Scientist: The target is the Corynebacterium UPF0102 protein IM764_09075: MTTRHLGNAGEDMAVAYLTTLGWTILERNYTCRYGELDIVALPDNQRADVLAFIEVKYRARTFFGTGLEAVTVTKQRKVSLAATHWMSERRKQLDAAGAHRPHVRFDVMDIGPAGVRDHVMGAW

The starting minibinder is: MSEIKKKLEKYAEEDHGEEILKNLNGLYDIILDLAEKRGIKSEDKDEFIDVALDVFIEFEEKKEKKQ

Folding the sequences together gives this model.
């Protein structure tokens, strides 16, 4: 449970950070037959022109640098297919938020014990 | 949906599948555009999207095995 507790704490930090910026969190820890999504959010709920799919990476330390690991092409593919499936299942929710055809964006958040280290918008 | 699946498989094989695989970020829009062109009613869109995803995933899997 310790590793899962730390993973949950990382996602909690990410959600709290995004919420202080005024983002709307639509989904957490979605799973489907094509893959998994950590966080789905709307950066600007009033315009709802961007829909962000955010991968959360919790790392207690970084060695010899501050760069984020690249998300593999295989992982990018799985996230993209899961995102498409999520948008289909949640179409009524997206419509109600005014997000009929939002620009899809994929982000990566690097989280450490002290909080968010970096938020790479449009990582792929 | 069997007839729709066959048409989507043909669509993917006519080089559209390779173009879609180059831009998976736009896949939702492409599938919605296909639904509109085909006159898919709103109550059937969820099923259409699922079938289209299955077709494009199967196409991608065949492409990966050849590489």
């Amino acid at each position: 449970m310790t590793t899962r507790h730390l993973g949950n704490a990382g996602e909690d930090m990410a959600v709290a950070y995004l919420t202080t910026l005024g983002w709307t969190i639509l989904e957490r820890n979605y799973t489907c037959r094509y893959g998994e999504l950590d966080i789905v959010a709307l950066p600007d709920n009033q315009r709802a022109d961007v829909l962000a799919f955010i991968e959360v990476k919790y790392r207690a330390r970084t060695f010899f640098g501050t760069g984020l690991e690249a998300v593999t092409v295989t992982k990018q593919r799985k996230v993209s297919l899961a995102a498409t499936h999520w948008m289909s299942e949640r179409r009524k929710q997206l419509d109600a938020a005014g997000a009929h055809r939002p620009h899809v964006r994929f982000d990566v958040m690097d989280i450490g014990p002290a909080g968010v280290r970096d938020h790479v918008m449009g990582a792929w | 949906m069997s007839e729709i699946k066959k048409k989507l498989e043909k669509y993917a094989e006519e080089d559209h599948g390779e173009e879609i695989l180059k831009n998976l970020n736009g896949l939702y829009d492409i599938i919605l555009d296909l639904a509109e062109k085909r006159g898919i009613k709103s109550e059937d869109k969820d099923e259409f999207i699922d079938v289209a995803l299955d077709v494009f995933i199967e196409f991608e899997e065949k492409k990966e095995k050849k590489q």

Colleague: All the structures and outcomes here are computed predictions about the interface, not measurements.

Scientist: Is complex formation favoured or disfavoured by the binder mutations p.Leu27His, p.Tyr28Glu and p.Asp50Asn together?

Colleague: Strongly disfavoured, in the prediction. In the starting binder, Leu27 and Tyr28 rest against target Thr84, with Tyr28 also reaching Met87 and Ser88, while Asp50 forms a salt bridge with target Arg33. The variant has no reliable bound arrangement. Lost hydrophobic packing may contribute, but no single mutation can be blamed.

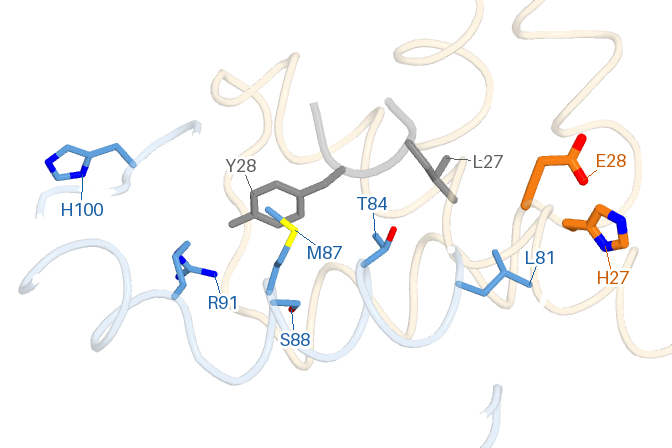
Binder p.Tyr28Glu and p.Leu27His are overlaid on the earlier pose, with old side chains gray, new ones orange, and target residues including Thr84, Met87 and Ser88 blue. The close-ups each come from a single predicted structure, whose polar contacts are dashed; the text follows the consensus of the predictions, so the two can differ.

Scientist: Do p.Glu36Lys and p.Leu53Ser leave binding intact?

Colleague: No, they severely impair predicted binding, so the start remains the current lead. Its Glu36 pairs with target Arg101, and its Leu53 nestles among target Tyr34, Thr84 and His85. Lysine reverses a charge, serine removes most of a nonpolar side chain, and no convincing complex emerges.

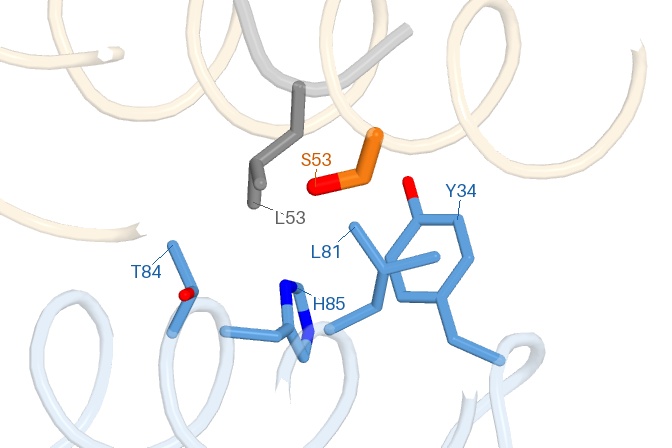
Binder p.Leu53Ser is shown with target Tyr34, Leu81, Thr84 and His85.

Scientist: How do p.Asn25Pro and p.Glu60Phe rate as modifications?

Colleague: Highly beneficial, by prediction, and this variant becomes the current lead. In the binder's second helix, Asn25 gives up hydrogen bonds to target Ser80 and the Trp124 backbone, while proline keeps contact with target Phe106 and adds Val104. In the third helix, Phe60 loses glutamate's salt bridge to target Arg77 but still lies against it and reaches Leu81. Binder Leu27 also shifts from target Thr84 to Leu81. Both mutations plausibly suit the target's nonpolar surface, though their contributions cannot be separated.

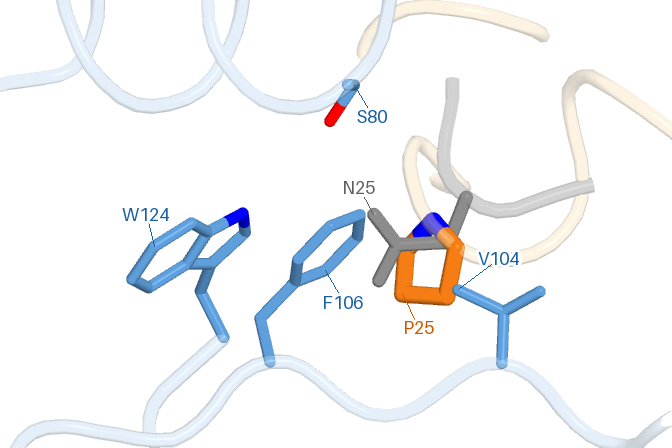
Binder p.Asn25Pro is shown with target Ser80, Val104, Phe106 and Trp124.

Scientist: Does p.Leu53Asp favour or disfavour the complex?

Colleague: It is predicted to disfavour it heavily. The current lead's Leu53 touches target Tyr34, Leu81, Thr84 and His85, whereas the variant cannot be placed with confidence. Burying a carboxylate there probably costs too much, since it must shed its surrounding water.

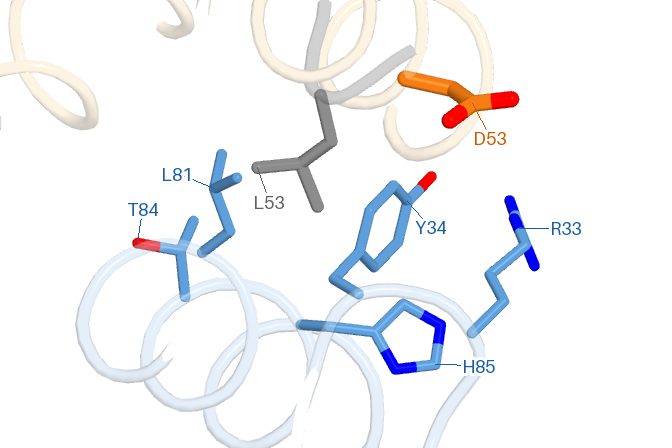
Binder p.Leu53Asp is overlaid on the earlier pose near target Tyr34, Leu81, Thr84 and His85.

Scientist: Does binding survive p.Pro25Tyr with p.Phe60Thr?

Colleague: No, modelled binding is far worse, with no dependable pose. Tyrosine may be too bulky where binder Pro25 meets target Val104 and Phe106, and threonine too short to replace Phe60 against target Arg77 and Leu81.

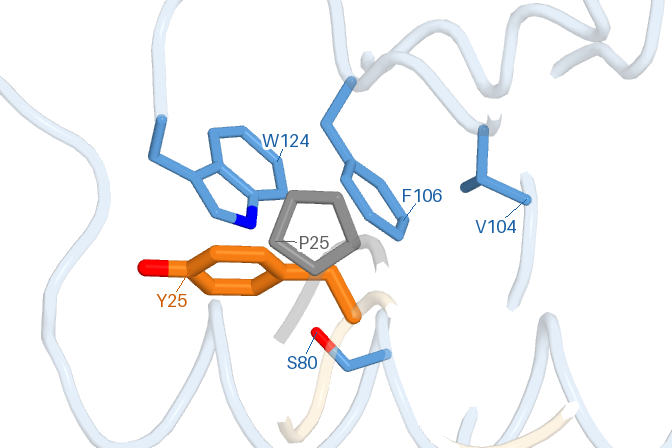
Binder p.Pro25Tyr is shown with target Ser80, Val104, Phe106 and Trp124.

Scientist: Rate p.Leu53Trp as a change to the binder.

Colleague: Very harmful, most likely. The prediction no longer settles on a bound position. Tryptophan is hydrophobic too, so the inference is that its large rings do not fit the space leucine fills between target Tyr34 and the helix carrying Thr84.

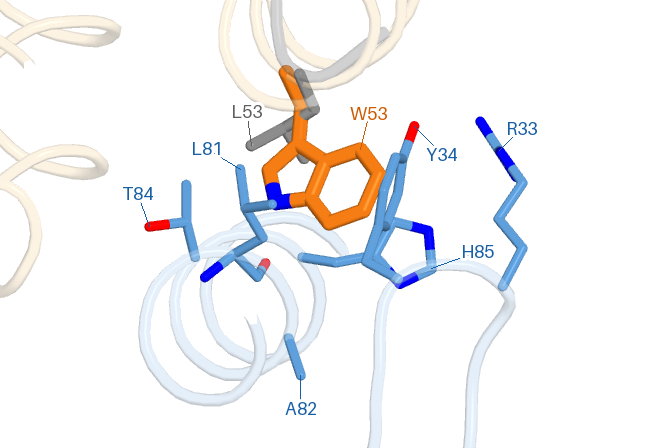
Binder p.Leu53Trp is overlaid on the earlier pose near target Tyr34, Leu81, Thr84 and His85.

Scientist: Is association favoured or disfavoured by p.Leu24Phe, p.Glu36Arg and p.Phe60Lys?

Colleague: Sharply disfavoured in the model, which leaves the docking uncertain. Binder Leu24 normally sits among target Gln76, Arg77, Ser80 and Trp124, where phenylalanine could be cramped. The other mutations put positive charges at positions facing target Arg101 and Arg77, and remove the binder's Phe60 ring.

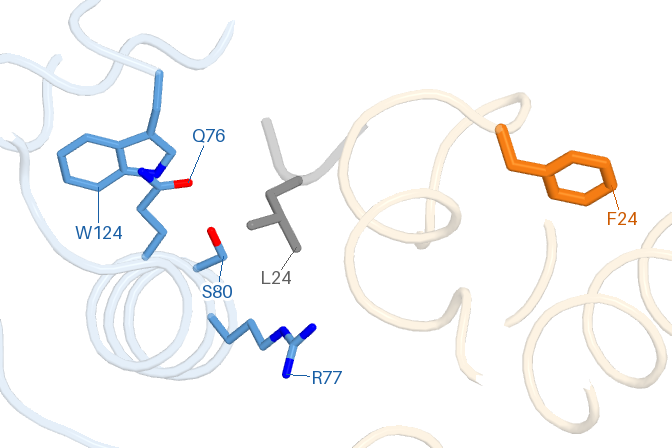
Binder p.Leu24Phe is overlaid on the earlier pose near target Gln76, Arg77, Ser80 and Trp124.

Scientist: Is binding preserved with p.Leu27Glu, p.Asp29Glu and p.Ile49Tyr?

Colleague: No, it is expected to suffer badly. In the current lead, Leu27 touches target Leu81, Asp29 pairs with target Arg101, and Ile49 rests on target Ser88. Charge at a nonpolar contact or extra bulk could be responsible, but there is no trustworthy complex to inspect.

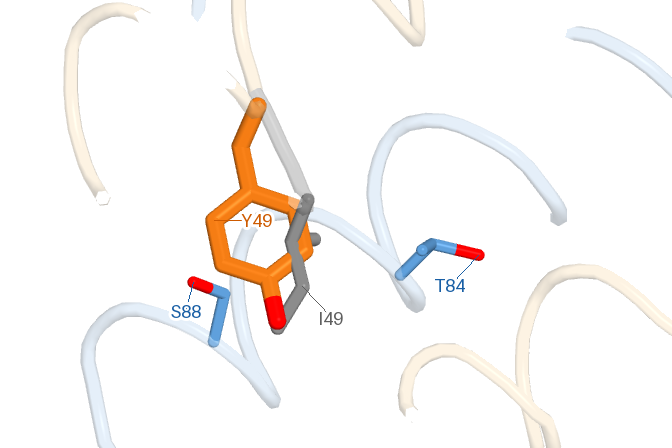
Binder p.Ile49Tyr is shown with target Thr84 and Ser88.

Scientist: How would you rate p.Pro25Asp with p.Leu32Gly?

Colleague: Very harmful, the prediction suggests, and no clear binding mode remains. Aspartate brings charge to the position facing the target's hydrophobic Val104 and Phe106. Glycine removes the side chain that lies along target Arg101 and may also loosen the binder's helix.

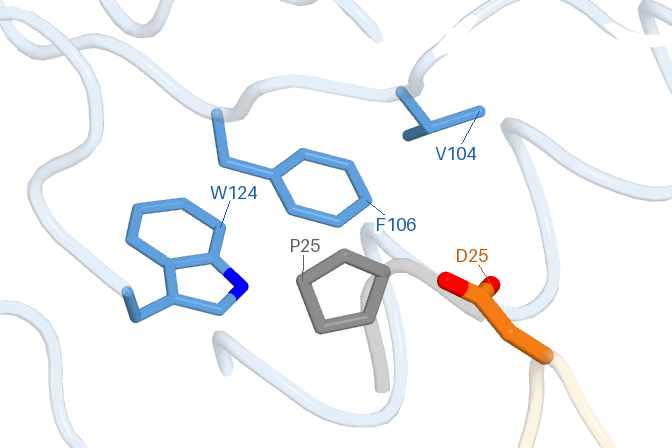
Binder p.Pro25Asp is overlaid on the earlier pose near target Val104, Phe106 and Trp124.

Scientist: Do p.Leu24Phe, p.Glu36Arg and p.Phe56Val favour or disfavour the complex?

Colleague: They strongly disfavour it, as computed, leaving the binder's placement unresolved. Phenylalanine may again crowd the site beside target Ser80 and Trp124, and binder Glu36 is no longer available to target Arg101. Binder Phe56 only grazes target Leu81, though shrinking it might disturb the binder's own packing.

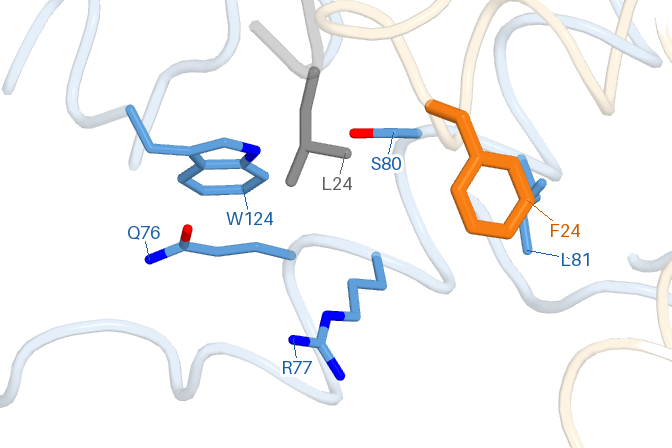
Binder p.Leu24Phe is overlaid on the earlier pose near target Arg77, Ser80, Leu81 and Trp124.

Scientist: Do p.Leu24Thr, p.Asp29Phe and p.Phe59Tyr leave binding intact?

Colleague: No, they weaken predicted binding. Binder Thr24 keeps target Ser80 and Trp124 and gains Phe106, but loses Gln76 and Arg77. Binder Phe29 trades a salt bridge with target Arg101 for packing against Met87, Arg101 and Pro102, while binder Leu32 and Glu36 let go of that arginine. Binder position 59 makes no lasting contact either way. The new packing apparently fails to repay the losses.

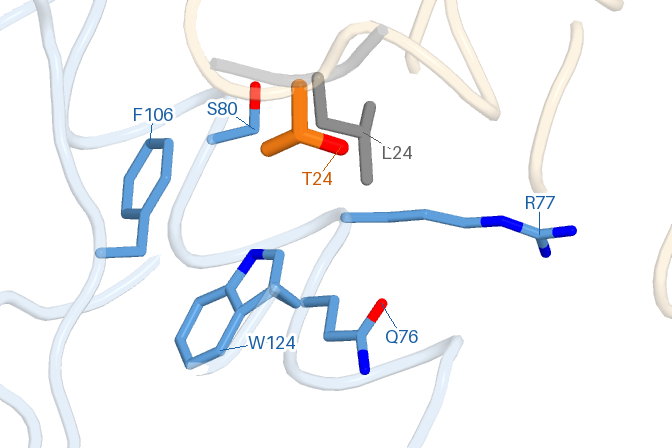
Binder p.Leu24Thr is shown with target Gln76, Arg77, Ser80, Phe106 and Trp124.

Scientist: Rate the combination of p.Leu32Ile and p.Leu53Phe.

Colleague: Harmful, most likely, going by the model. Binder Ile32 still meets target Arg101, and Phe53 keeps all of leucine's partners. Elsewhere, binder Leu24 exchanges target Gln76 and Ser80 for Leu81, and binder Leu21 loses target Arg77. The larger ring may alter how the binder sits, although it is not tested alone.

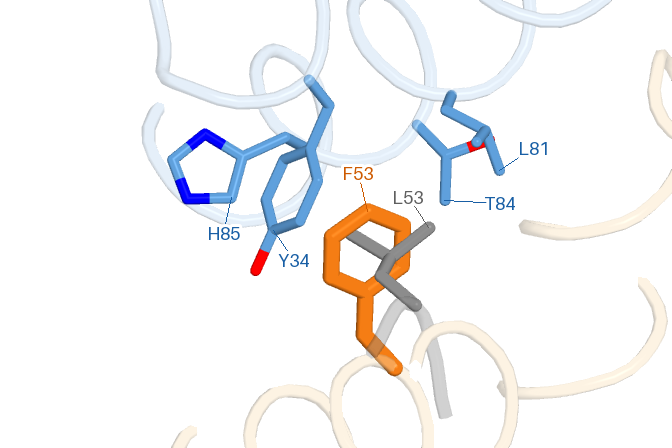
Binder p.Leu53Phe is shown with target Tyr34, Leu81, Thr84 and His85.

Scientist: Is complex formation favoured or disfavoured by p.Leu27Lys?

Colleague: Greatly disfavoured, by prediction, with no credible docked structure. Binder Leu27 makes a hydrophobic contact with target Leu81, which probably accommodates charge poorly. That agrees with the earlier variants carrying histidine or glutamate here.

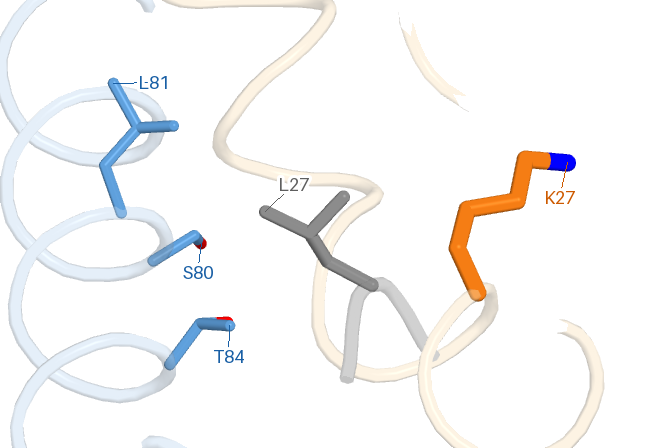
Binder p.Leu27Lys is overlaid on the earlier pose near target Ser80, Leu81 and Thr84.

Scientist: Does binding hold up under p.Leu53Met, p.Asp54Val and p.Glu64Asp?

Colleague: No, computed binding falls steeply and the pose becomes uncertain. Methionine reshapes the binder's Leu53 contact. Valine cannot reproduce binder Asp54's salt bridge to target Arg33 or its hydrogen bond to Tyr34. Aspartate may fall short of target Thr74 and Arg77, which binder Glu64 reaches. Any of these could matter.

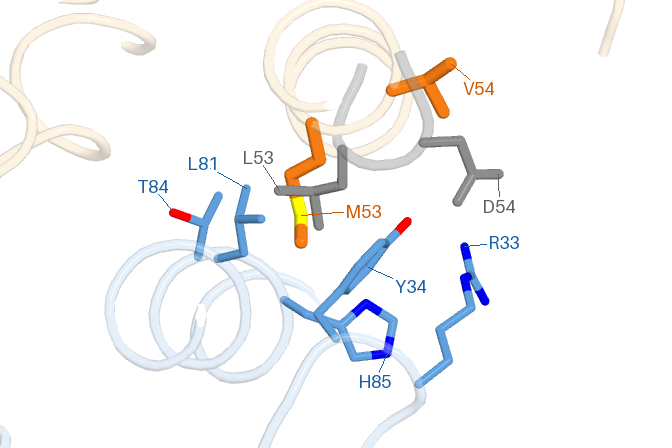
Binder p.Leu53Met and p.Asp54Val are shown with target Arg33, Tyr34, Leu81 and His85.

Scientist: How does p.Ile57Gln rate?

Colleague: Beneficial, according to the prediction, and it joins the current lead. Glutamine lies against target Tyr34 and Leu81 just as isoleucine does, so the local contacts do not explain the gain. Further away, binder Tyr28 picks up target Ser88 and Pro102, and binder Asp29 adds packing against target Arg101, while binder Leu21 loses target Arg77.

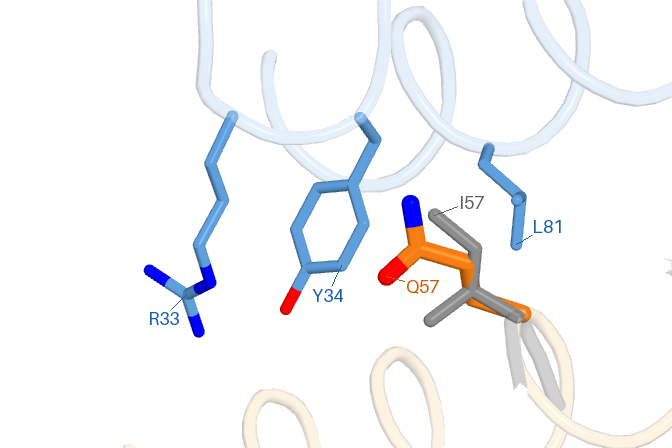
Binder p.Ile57Gln is shown with target Arg33, Tyr34 and Leu81.

Scientist: Is the complex favoured or disfavoured by p.Asp29Asn, p.Glu36Arg and p.Lys63Glu?

Colleague: Favoured in the model, so all three are kept. Binder Asn29 stays against target Arg101, exchanging the salt bridge for a hydrogen bond to the target's Pro102 backbone. Binder Arg36 has no stable partner, and position 63 only brushes target Arg77 before and after. Binder Tyr28 loses target Ser88, and Leu32 loses target Arg101. The new hydrogen bond may help, but its effect is not isolated. Arg36 is tolerated here, which hints that the accompanying mutations mattered more in its earlier variants.

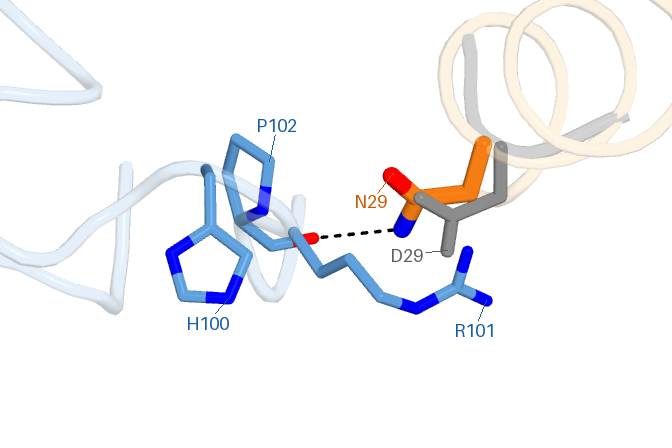
Binder p.Asp29Asn is shown with target His100, Arg101 and Pro102.

Scientist: Which design ranks best overall?

Colleague: The one carrying p.Asn25Pro, p.Asp29Asn, p.Glu36Arg, p.Ile57Gln, p.Glu60Phe and p.Lys63Glu. It ranks far above the start and has a confidently predicted interface: MSEIKKKLEKYAEEDHGEEILKNLPGLYNIILDLARKRGIKSEDKDEFIDVALDVFQEFFEKEEKKQ

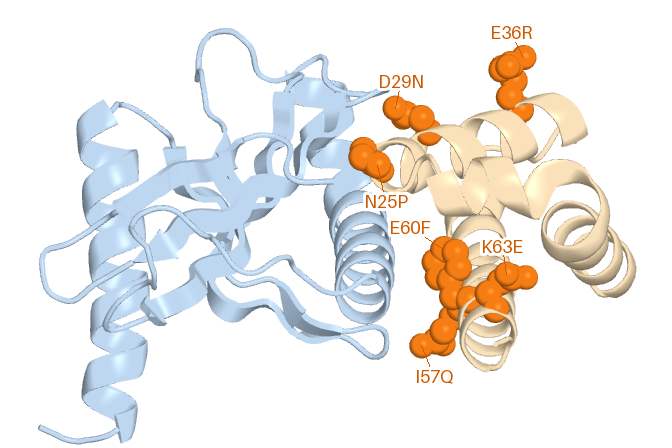
The final complex shows the target in pale blue and the binder in pale orange, with side chains that differ from the start as orange spheres.

Scientist: What does this target want from a binder?

Colleague: The predictions favour a closely fitted nonpolar centre. On the binder's second helix, that means Leu24 by target Ser80 and Trp124, Pro25 on target Val104 and Phe106, Leu27 on target Leu81, and Tyr28 over target Thr84 and Met87. On the third, it means Leu53 between target Tyr34 and Thr84, and Phe60 across target Arg77 and Leu81.

Around that centre they favour polar side chains. Binder Gln57 outranks isoleucine, and Asn29 reaches the target backbone. Binder Asp33, Asp46, Asp54 and Glu64 pair with target Arg101, Arg91, Arg33 and Arg77, respectively, although the variants suggest that not every salt bridge is needed.

The clearest things to avoid are charge at binder positions 27 and 53 and an oversized ring at 53. Aromatic residues at binder positions 24 and 25, or polar ones at 60, also look unfavourable, but that evidence comes only from combined mutations.